The target is fatty acid-binding protein, muscle, from Elateroidea.

Target sequence: MALDAFLGKKYKLESSENFDEYLKAIGVNIMLRKVANTASPVVELTKSGDQYTISSVTTFRTIVVSFKDGVEFETDTVDGRKVKSTITVDGTTLHEVQKDASGKEHTIDRLFSENEIKMVLKYDDIVCIRIYKSQ

Starting nanobody, numbered sequentially along the chain: QVQLQESGGGLVQAGGSLRLSCAASGNVNSNTVLGWYRQAPGKEREFVAGIGRGITWYADSVKGRFTISRDNAKNTVYLQMNSLKPEDTAVYYCAAAHVDTGEQYWGQGTQVTVSS

The two are predicted to dock like this:
């Protein structure tokens, strides 16, 4: 699997565009957005059997998401709301679709390379780009 | 499971100062961010200032005039308001958020009235 070349590598957030706008649009209150916008998460992808795990670690919390390719699962937004998510593996890209309780969709694409992860989050007209660099 | 009690509001002349206090009780820990919002009559509630893990944030309209601080031992947050203007007249609400769960809590509010 092409993605396996990047398992166990750690990537730290280096740049972020429109993240506050994205969080506001999905309904995250300002105090949580201020904390989220100050965080510089370190992201790691691991795999055990057919199960992938994405971890995102900050000084305030660790978020862990485990999934199988194409299998829907439940997870939390940054403000603790439950959403249904499906992540599919496409070469070195993870494509995520999340559906909230109202049925609205968000997409999160994670493009892995040796030196970086490019994360593209989309909701309505808003495109948020976050660049994580390998450590 | 967080209760918030504001105090220190009142009537003050323009140019004056006032210090608000918010006592937090219940499940308060190092992951609890505290802050202040305000709501003037006929307006939406707006963010004023916040403090979390030693980092502070301010709305542009109060930057340089207001200072937020926190006494972790007493679980109390303070808002020092200097150079007050009639536009600062509002009900001031204490707020809390747990950064690890996203849970949010509100106080009952304290009135601040700035007269010219």
């Amino acid at each position: 699997m092409a993605l396996d070349a990047f398992l166990g590598k750690k990537y730290k957030l280096e740049s972020s565009e429109n993240f506050d706008e994205y969080l506001k649009a999905i309904g995250v209150n300002i105090m949580l957005r201020k904390v989220a916008n100050t965080a510089s998460p370190v992201v790691e992808l691991t795999k055990s059997g057919d199960q992938y795990t994405i971890s995102s670690v900050t000084t305030f919390r660790t978020i862990v998401v485990s999934f199988k390719d194409g299998v829907e699962f439940e997870t939390d937004t940054v403000d603790g709301r439950k959403v249904k998510s499906t992540i599919t593996v496409d070469g070195t890209t993870l494509h995520e679709v999340q559906k909230d309780a109202s049925g609205k969709e968000h997409t999160i694409d994670r493009l892995f390379s040796e030196n970086e992860i490019k994360m593209v989050l989309k909701y309505d007209d808003i495109v948020c780009i976050r660049i994580y660099k390998s450590q | 499971q967080v209760q918030l009690q504001e105090s220190g509001g009142g009537l003050v002349q323009a140019g004056g100062s006032l210090r608000l206090s918010c006592a937090a009780s219940g499940n308060v820990n190092s992951n609890t961010v505290l802050g202040w919002y305000r709501q003037a009559p006929g307006k939406e509630r707006e963010f004023v200032a916040g403090i979390g893990r030693g980092i502070t944030w301010y709305a542009d309209s109060v930057k340089g005039r207001f200072t937020i601080s926190r006494d972790n031992a007493k679980n109390t947050v303070y808002l020092q308001m200097n150079s007050l203007k009639p536009e600062d007249t509002a009900v001031y609400y204490c707020a809390a958020a747990h950064v690890d769960t996203g849970e949010q809590y509100w106080g009952q509010g304290t009135q601040v009235t700035v007269s010219s």

All structures and outcomes here come from computational prediction rather than measurement, so real binding may differ.

## Round 1: V33W

The predicted binding outcome for V33W is a large loss against the reference, meaning the best design so far, here the starting nanobody. Val33, in the binder's CDR1, rests against the target's Met31. With tryptophan there, no reliable binding arrangement emerges. The large ring probably cannot fit where a compact valine does, and Val33 stays.

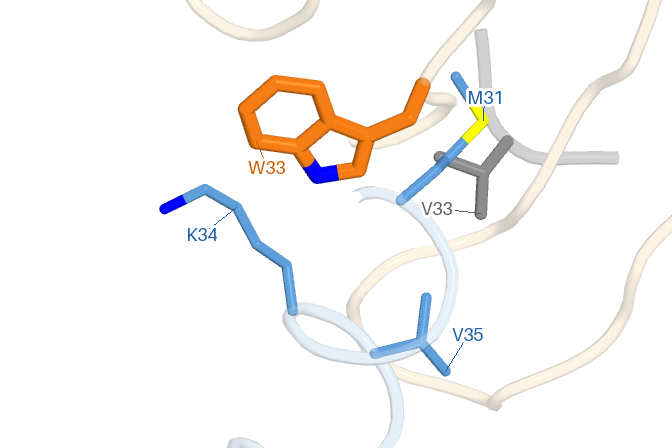
V33W near the target's Met31, Lys34 and Val35, with the old side chain in gray, the new one in orange and target residues in blue. Dashes in these pictures mark polar contacts in a single prediction; the text follows the consensus of the predictions, so the two can differ.

## Round 2: R53G

With R53G in place, the binder is predicted to outperform the reference. Arg53 in CDR2 lies against the target's Phe60, which glycine only grazes. In exchange, the binder's Ile55 reaches Phe60, and its Trp57 gains both packing and a hydrogen bond with the target's Thr38. Removing the long side chain seems to let the rest of the loop settle closer. This design becomes the reference.

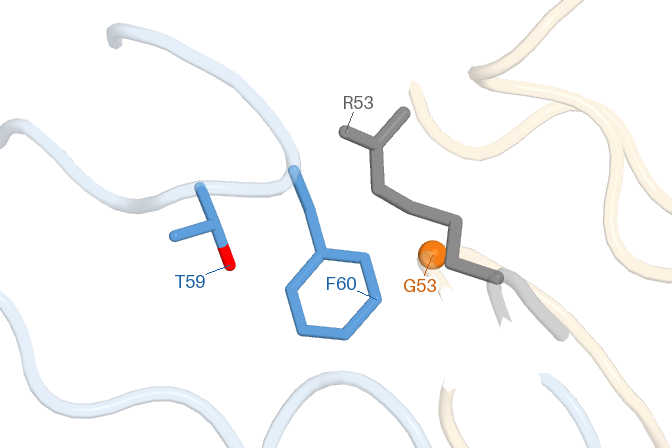
R53G beside the target's Thr59 and Phe60.

## Round 3: G53L

The binder bearing G53L is expected to stick to the target less well than the reference. Leucine makes hydrophobic contact with the target's Val35 and Phe60, more than glycine offers, but the contacts that the binder's Ile55 and Trp57 have just gained disappear. Both arginine and leucine at position 53 appear to make their own contacts at their neighbours' expense, so Gly53 stays.

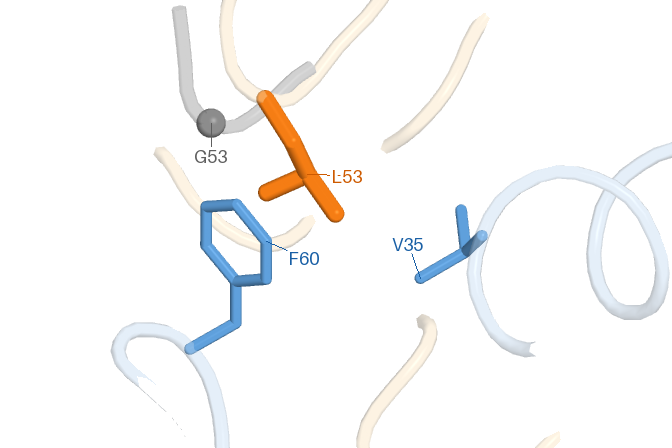
G53L with the target's Val35 and Phe60.

## Round 4: G102Y

Following G102Y, the modelled complex is far less stable. Gly102, in CDR3, forms a backbone-to-backbone hydrogen bond with the target's Asp79, whereas the tyrosine variant cannot be placed with confidence. Glycine allows backbone shapes that other residues resist, and this loop may rely on one. The replacement is dropped.

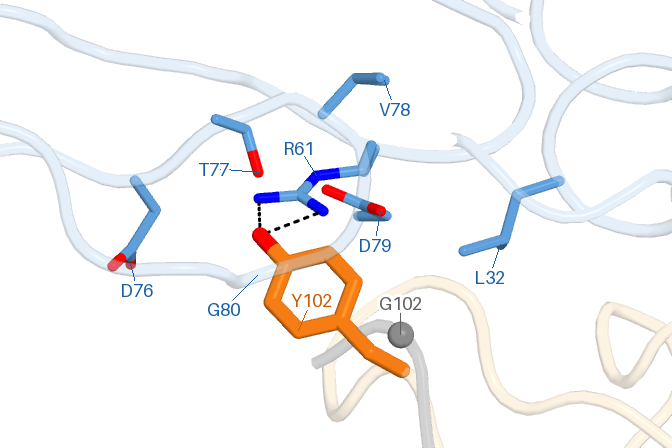
G102Y near the target's Leu32, Arg61 and the stretch from Asp76 to Gly80.

## Round 5: G102D

Under G102D, predicted affinity for the target falls sharply. Again, a design with a backbone bond to the target's Asp79 gives way to one with no dependable fit. A negative charge near Asp79 could be unwelcome, but uncharged tyrosine also fares badly, so losing glycine is the simpler explanation. The reference is unchanged.

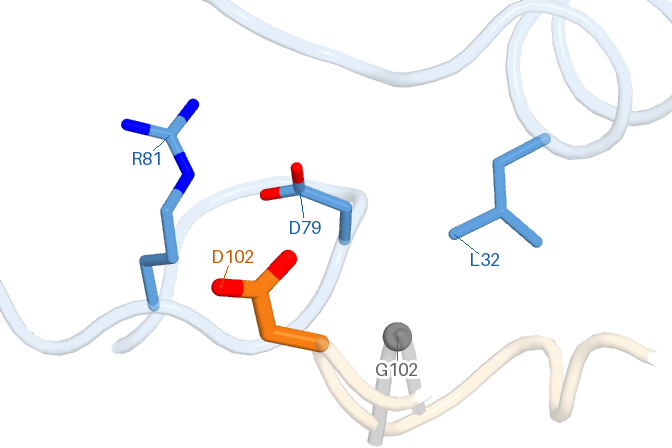
G102D with the target's Leu32, Asp79 and Arg81.

## Round 6: W57D

The computed binding outcome for W57D is a large loss relative to the reference. Trp57 in CDR2 spreads across the target's Lys34, Val35, Thr38 and Phe60, and hydrogen-bonds to Thr38. The aspartate variant yields no trustworthy complex. A small charged group presumably cannot replace that broad ring surface, even with a lysine nearby, and Trp57 is kept.

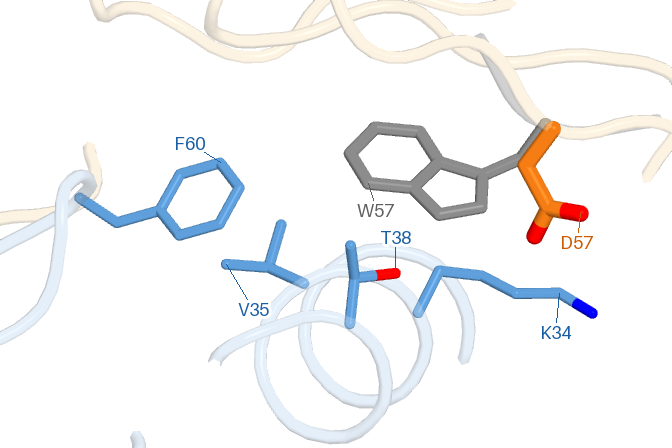
W57D, with the variant laid onto the earlier design's pose, beside the target's Lys34, Val35, Thr38 and Phe60.

## Round 7: L34I

With L34I in place, the binder roughly matches the reference in predicted binding. Both leucine and isoleucine at this CDR1 position only brush the target's Met31. Exchanging similar hydrophobic residues with so little interface contact would be expected to change little, and Leu34 remains.

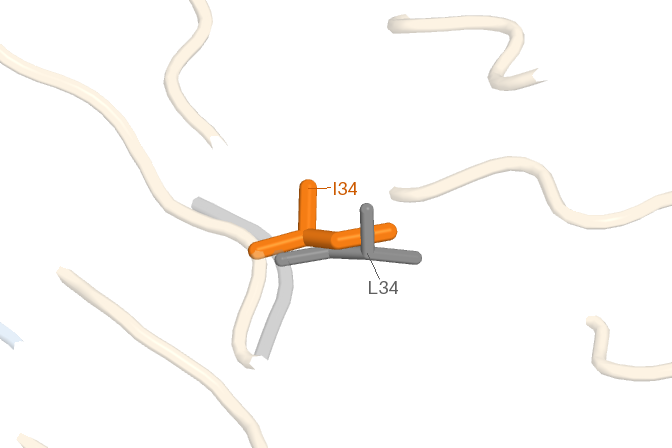
L34I, with no target residue close enough to be drawn.

## Round 8: Q104G

The binder bearing Q104G is predicted to hold the target far more weakly than the reference does. Gln104 in CDR3 lies against the target's Asn29 and hydrogen-bonds to it, a natural pairing of two amides. Glycine has no side chain to do either job and may also loosen the loop. No convincing complex results, so Gln104 stays.

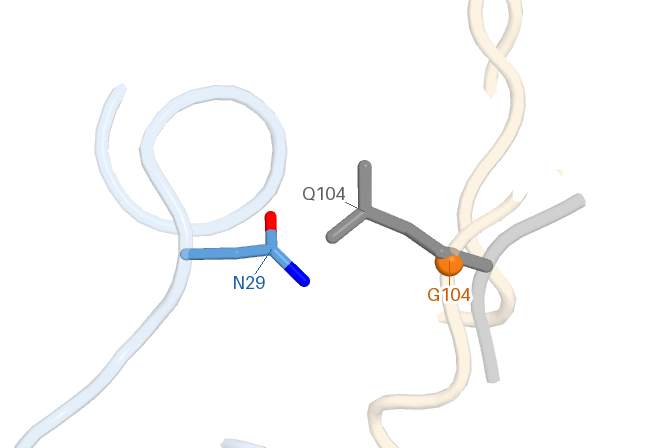
Q104G beside the target's Asn29.

## Round 9: D100F

Following D100F, the complex is predicted to be much less stable. Asp100 in CDR3 makes only glancing contact with the target's Arg61 and Gly80, yet the phenylalanine variant has no reliable placement. Such light contacts do not explain the loss, though aspartate may support the loop's shape or suit the nearby positive charge. Asp100 is retained.

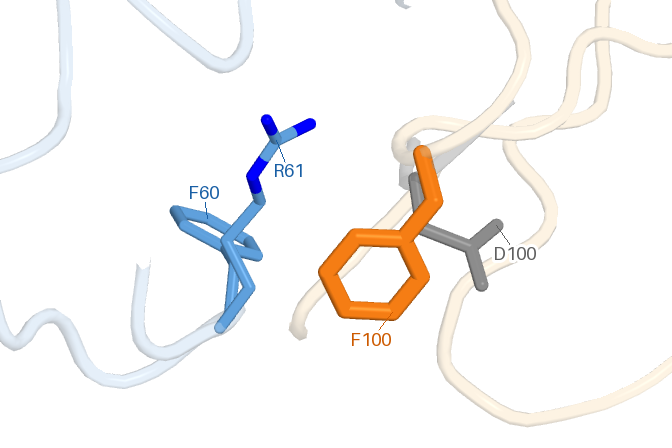
D100F near the target's Phe60 and Arg61.

## Round 10: A96L

Under A96L, predicted affinity holds about steady. Alanine and leucine at this CDR3 position both just skim the target's Met31, but contacts shift elsewhere. The binder's Val33 reaches the target's Phe60, its Gly53 backbone hydrogen-bonds to Thr59, and its Gln104 bonds to the Met31 backbone. Meanwhile, the binder's Phe47 leaves the target's Ile30 and Met31, and its Ile55 leaves Thr38. These changes seem to cancel, and Ala96 stays.

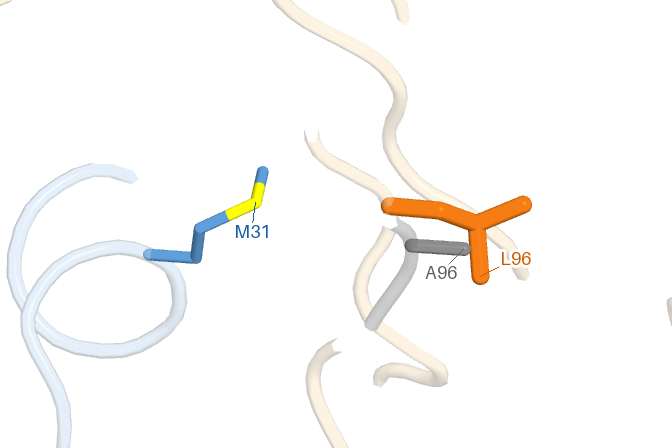
A96L with the target's Met31.

## Round 11: G102S

Compared with the reference, the predicted outcome for G102S is a large loss of binding. Serine preserves the backbone bond to the target's Asp79 and adds one from its backbone to the target's Asn29. However, the binder's Phe47 loses its packing against the target's Met31, and its Trp57 no longer rests on Thr38. An extra hydrogen bond apparently cannot make up for poorer seating elsewhere, so serine is not adopted.

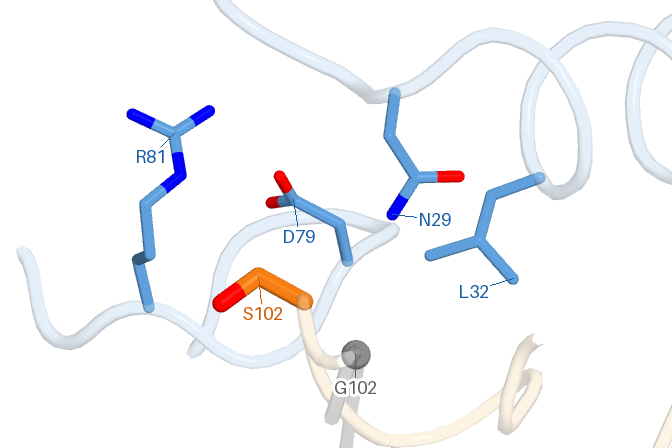
G102S among the target's Asn29, Leu32, Asp79 and Arg81.

## Round 12: G102K

With G102K in place, the modelled binder underperforms the reference. Lysine lies along the target's Leu32 and Asp79, but the backbone bond is gone and its positive charge comes close to the target's Arg61. This loss is milder than with serine, so size alone cannot explain the position. All four replacements fare worse than glycine, suggesting a backbone preference, and Gly102 stays.

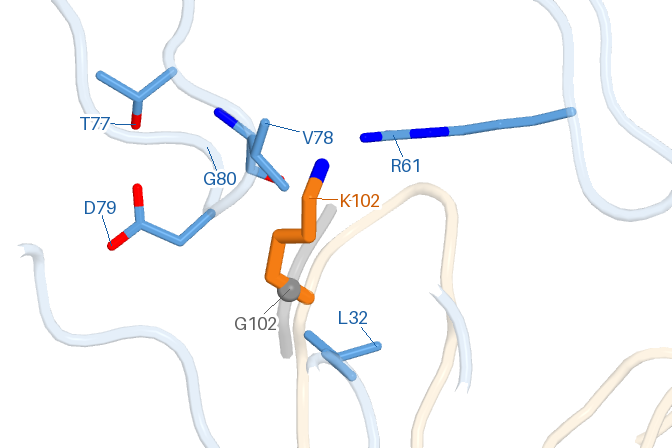
G102K near the target's Leu32, Arg61 and the stretch from Thr77 to Gly80.

## Round 13: G52L

The binder bearing G52L is expected to stick to the target better than the reference. Gly52 in CDR2 hardly reaches the target's Phe60, while leucine nestles against both Val35 and Phe60, though the binder's Val99 gives up its own contact with Val35. Leucine meets the same hydrophobic pair from position 53, but from 52 it does so without costing Ile55 and Trp57 their contacts, which probably explains the difference. This design, carrying G52L/R53G, becomes the reference.

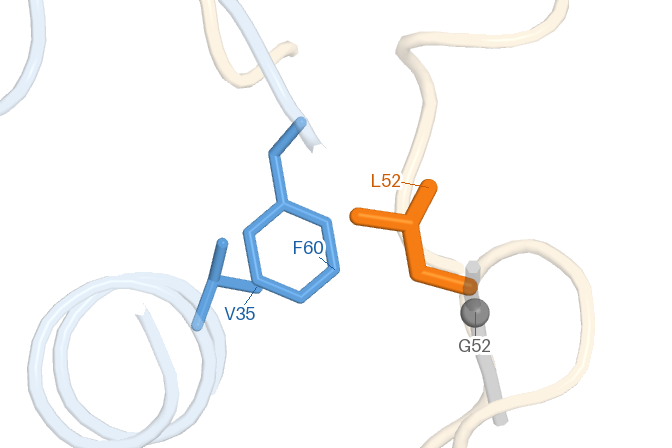
G52L with the target's Val35 and Phe60.

## Round 14: A97G

Following A97G, the computed complex is far less stable. Ala97 in CDR3 sets its methyl group against the target's Leu32, and without that group no credible complex is found. Glycine may both leave a gap at a hydrophobic contact and make the base of the loop too flexible. The replacement is discarded.

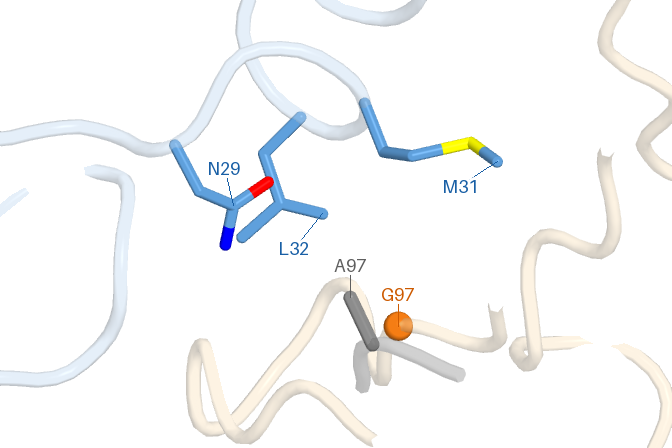
A97G near the target's Asn29, Met31 and Leu32.

## Round 15: G35R

Under G35R, predicted affinity drops steeply. The binder's Gly35, in CDR1, lies just within reach of the target's Met31. Arginine forms a salt bridge with the target's Glu17, but the nanobody now binds in a different pose. The original interface likely has no room for this side chain, and the reference stands.

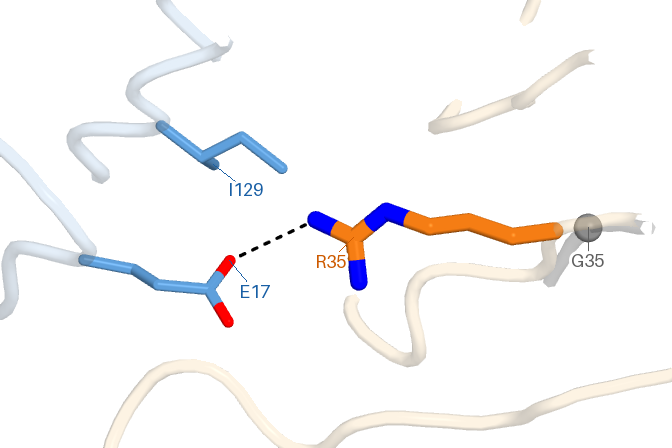
G35R, with the old binder laid onto the new pose, near the target's Glu17 and Ile129.

## Round 16: G35I

The modelled binding outcome for G35I is a large loss against the reference. Isoleucine might seem a good hydrophobic partner for the target's Met31, but the variant finds no dependable fit. Since a charged and a nonpolar side chain both fare badly, the binder's Gly35 probably provides space for Met31, and it is kept.

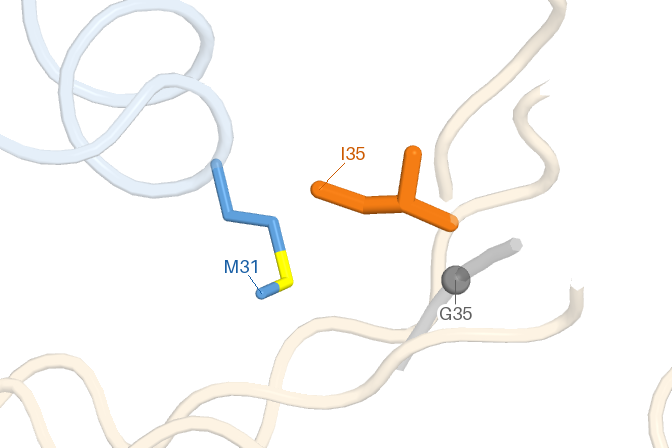
G35I beside the target's Met31.

## Round 17: T101N

With T101N in place, the binder is predicted to perform about as well as the reference. Thr101 in CDR3 lightly touches the target's Asp79, Gly80 and Arg81, and asparagine grazes the first two. Either small polar residue seems acceptable at this edge of the interface, and Thr101 remains.

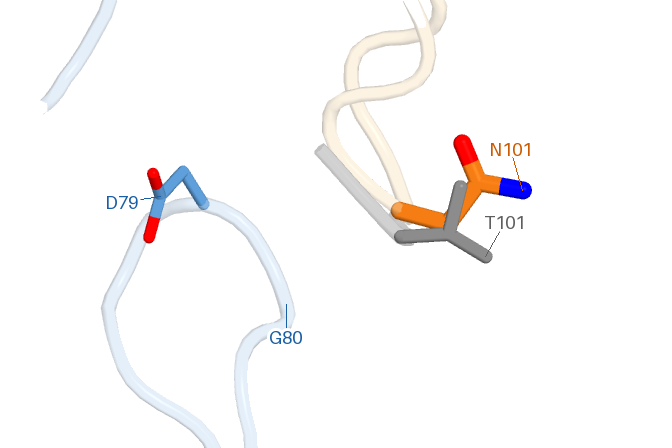
T101N with the target's Asp79 and Gly80.

## Round 18: A97V

The binder bearing A97V is predicted to grip the target better than the reference does. Valine keeps alanine's contact with the target's Leu32 and extends to Met31. Elsewhere, the binder's Asn31 gains a hydrogen bond to the target's Phe60 backbone and its Val99 returns to the target's Val35, while its Gly102 loses the bond to Asp79. The progression from glycine through alanine to valine suggests a small hydrophobic space worth filling. A97V is carried forward.

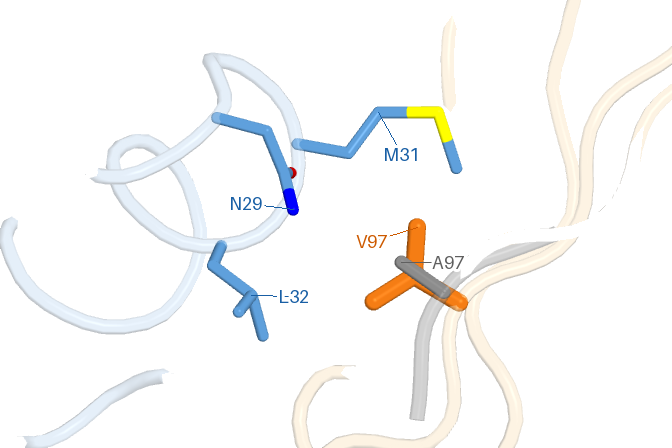
A97V near the target's Asn29, Met31 and Leu32.

## The resulting design

The best design overall carries G52L/R53G/A97V. It is predicted to bind far better than the starting nanobody, although its modelled interface is only moderately certain.

Final sequence: QVQLQESGGGLVQAGGSLRLSCAASGNVNSNTVLGWYRQAPGKEREFVAGILGGITWYADSVKGRFTISRDNAKNTVYLQMNSLKPEDTAVYYCAAVHVDTGEQYWGQGTQVTVSS

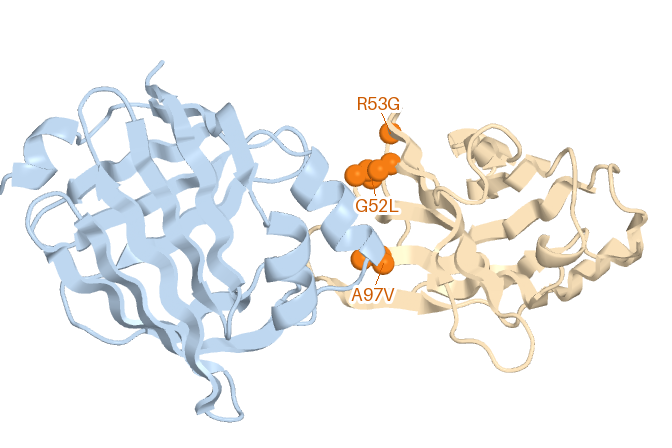
The whole final complex, with the target in pale blue, the binder in pale orange and the side chains that differ from the start as orange spheres.

## What this target wants

The predictions favor close hydrophobic coverage of the target's helical Ile30, Met31, Leu32 and Val35, together with Phe60 in a loop. The binder's Val33 and framework residues Tyr37 and Phe47 gather around Met31, and its Val97 spans Met31 and Leu32. In CDR2, Leu52 and Ile55 supply aliphatic surface for the target's Phe60, while the broad ring of Trp57 covers the target's Lys34 and Val35.

Polar contacts complete the modelled interface, pairing the binder's Trp57 with the target's Thr38, its Gln104 with Asn29, its Asn31 with the Phe60 backbone, and its Val99 backbone with Arg61.

The predictions also favor glycine at binder positions 35, 53 and 102, and aspartate over phenylalanine at 100. Conservative replacements at 34 and 101, and leucine at 96, make little difference. They argue against a bulky ring at 33, against stripping the side chains from 57, 97 or 104, and against gaining a local contact at the cost of the surrounding fit.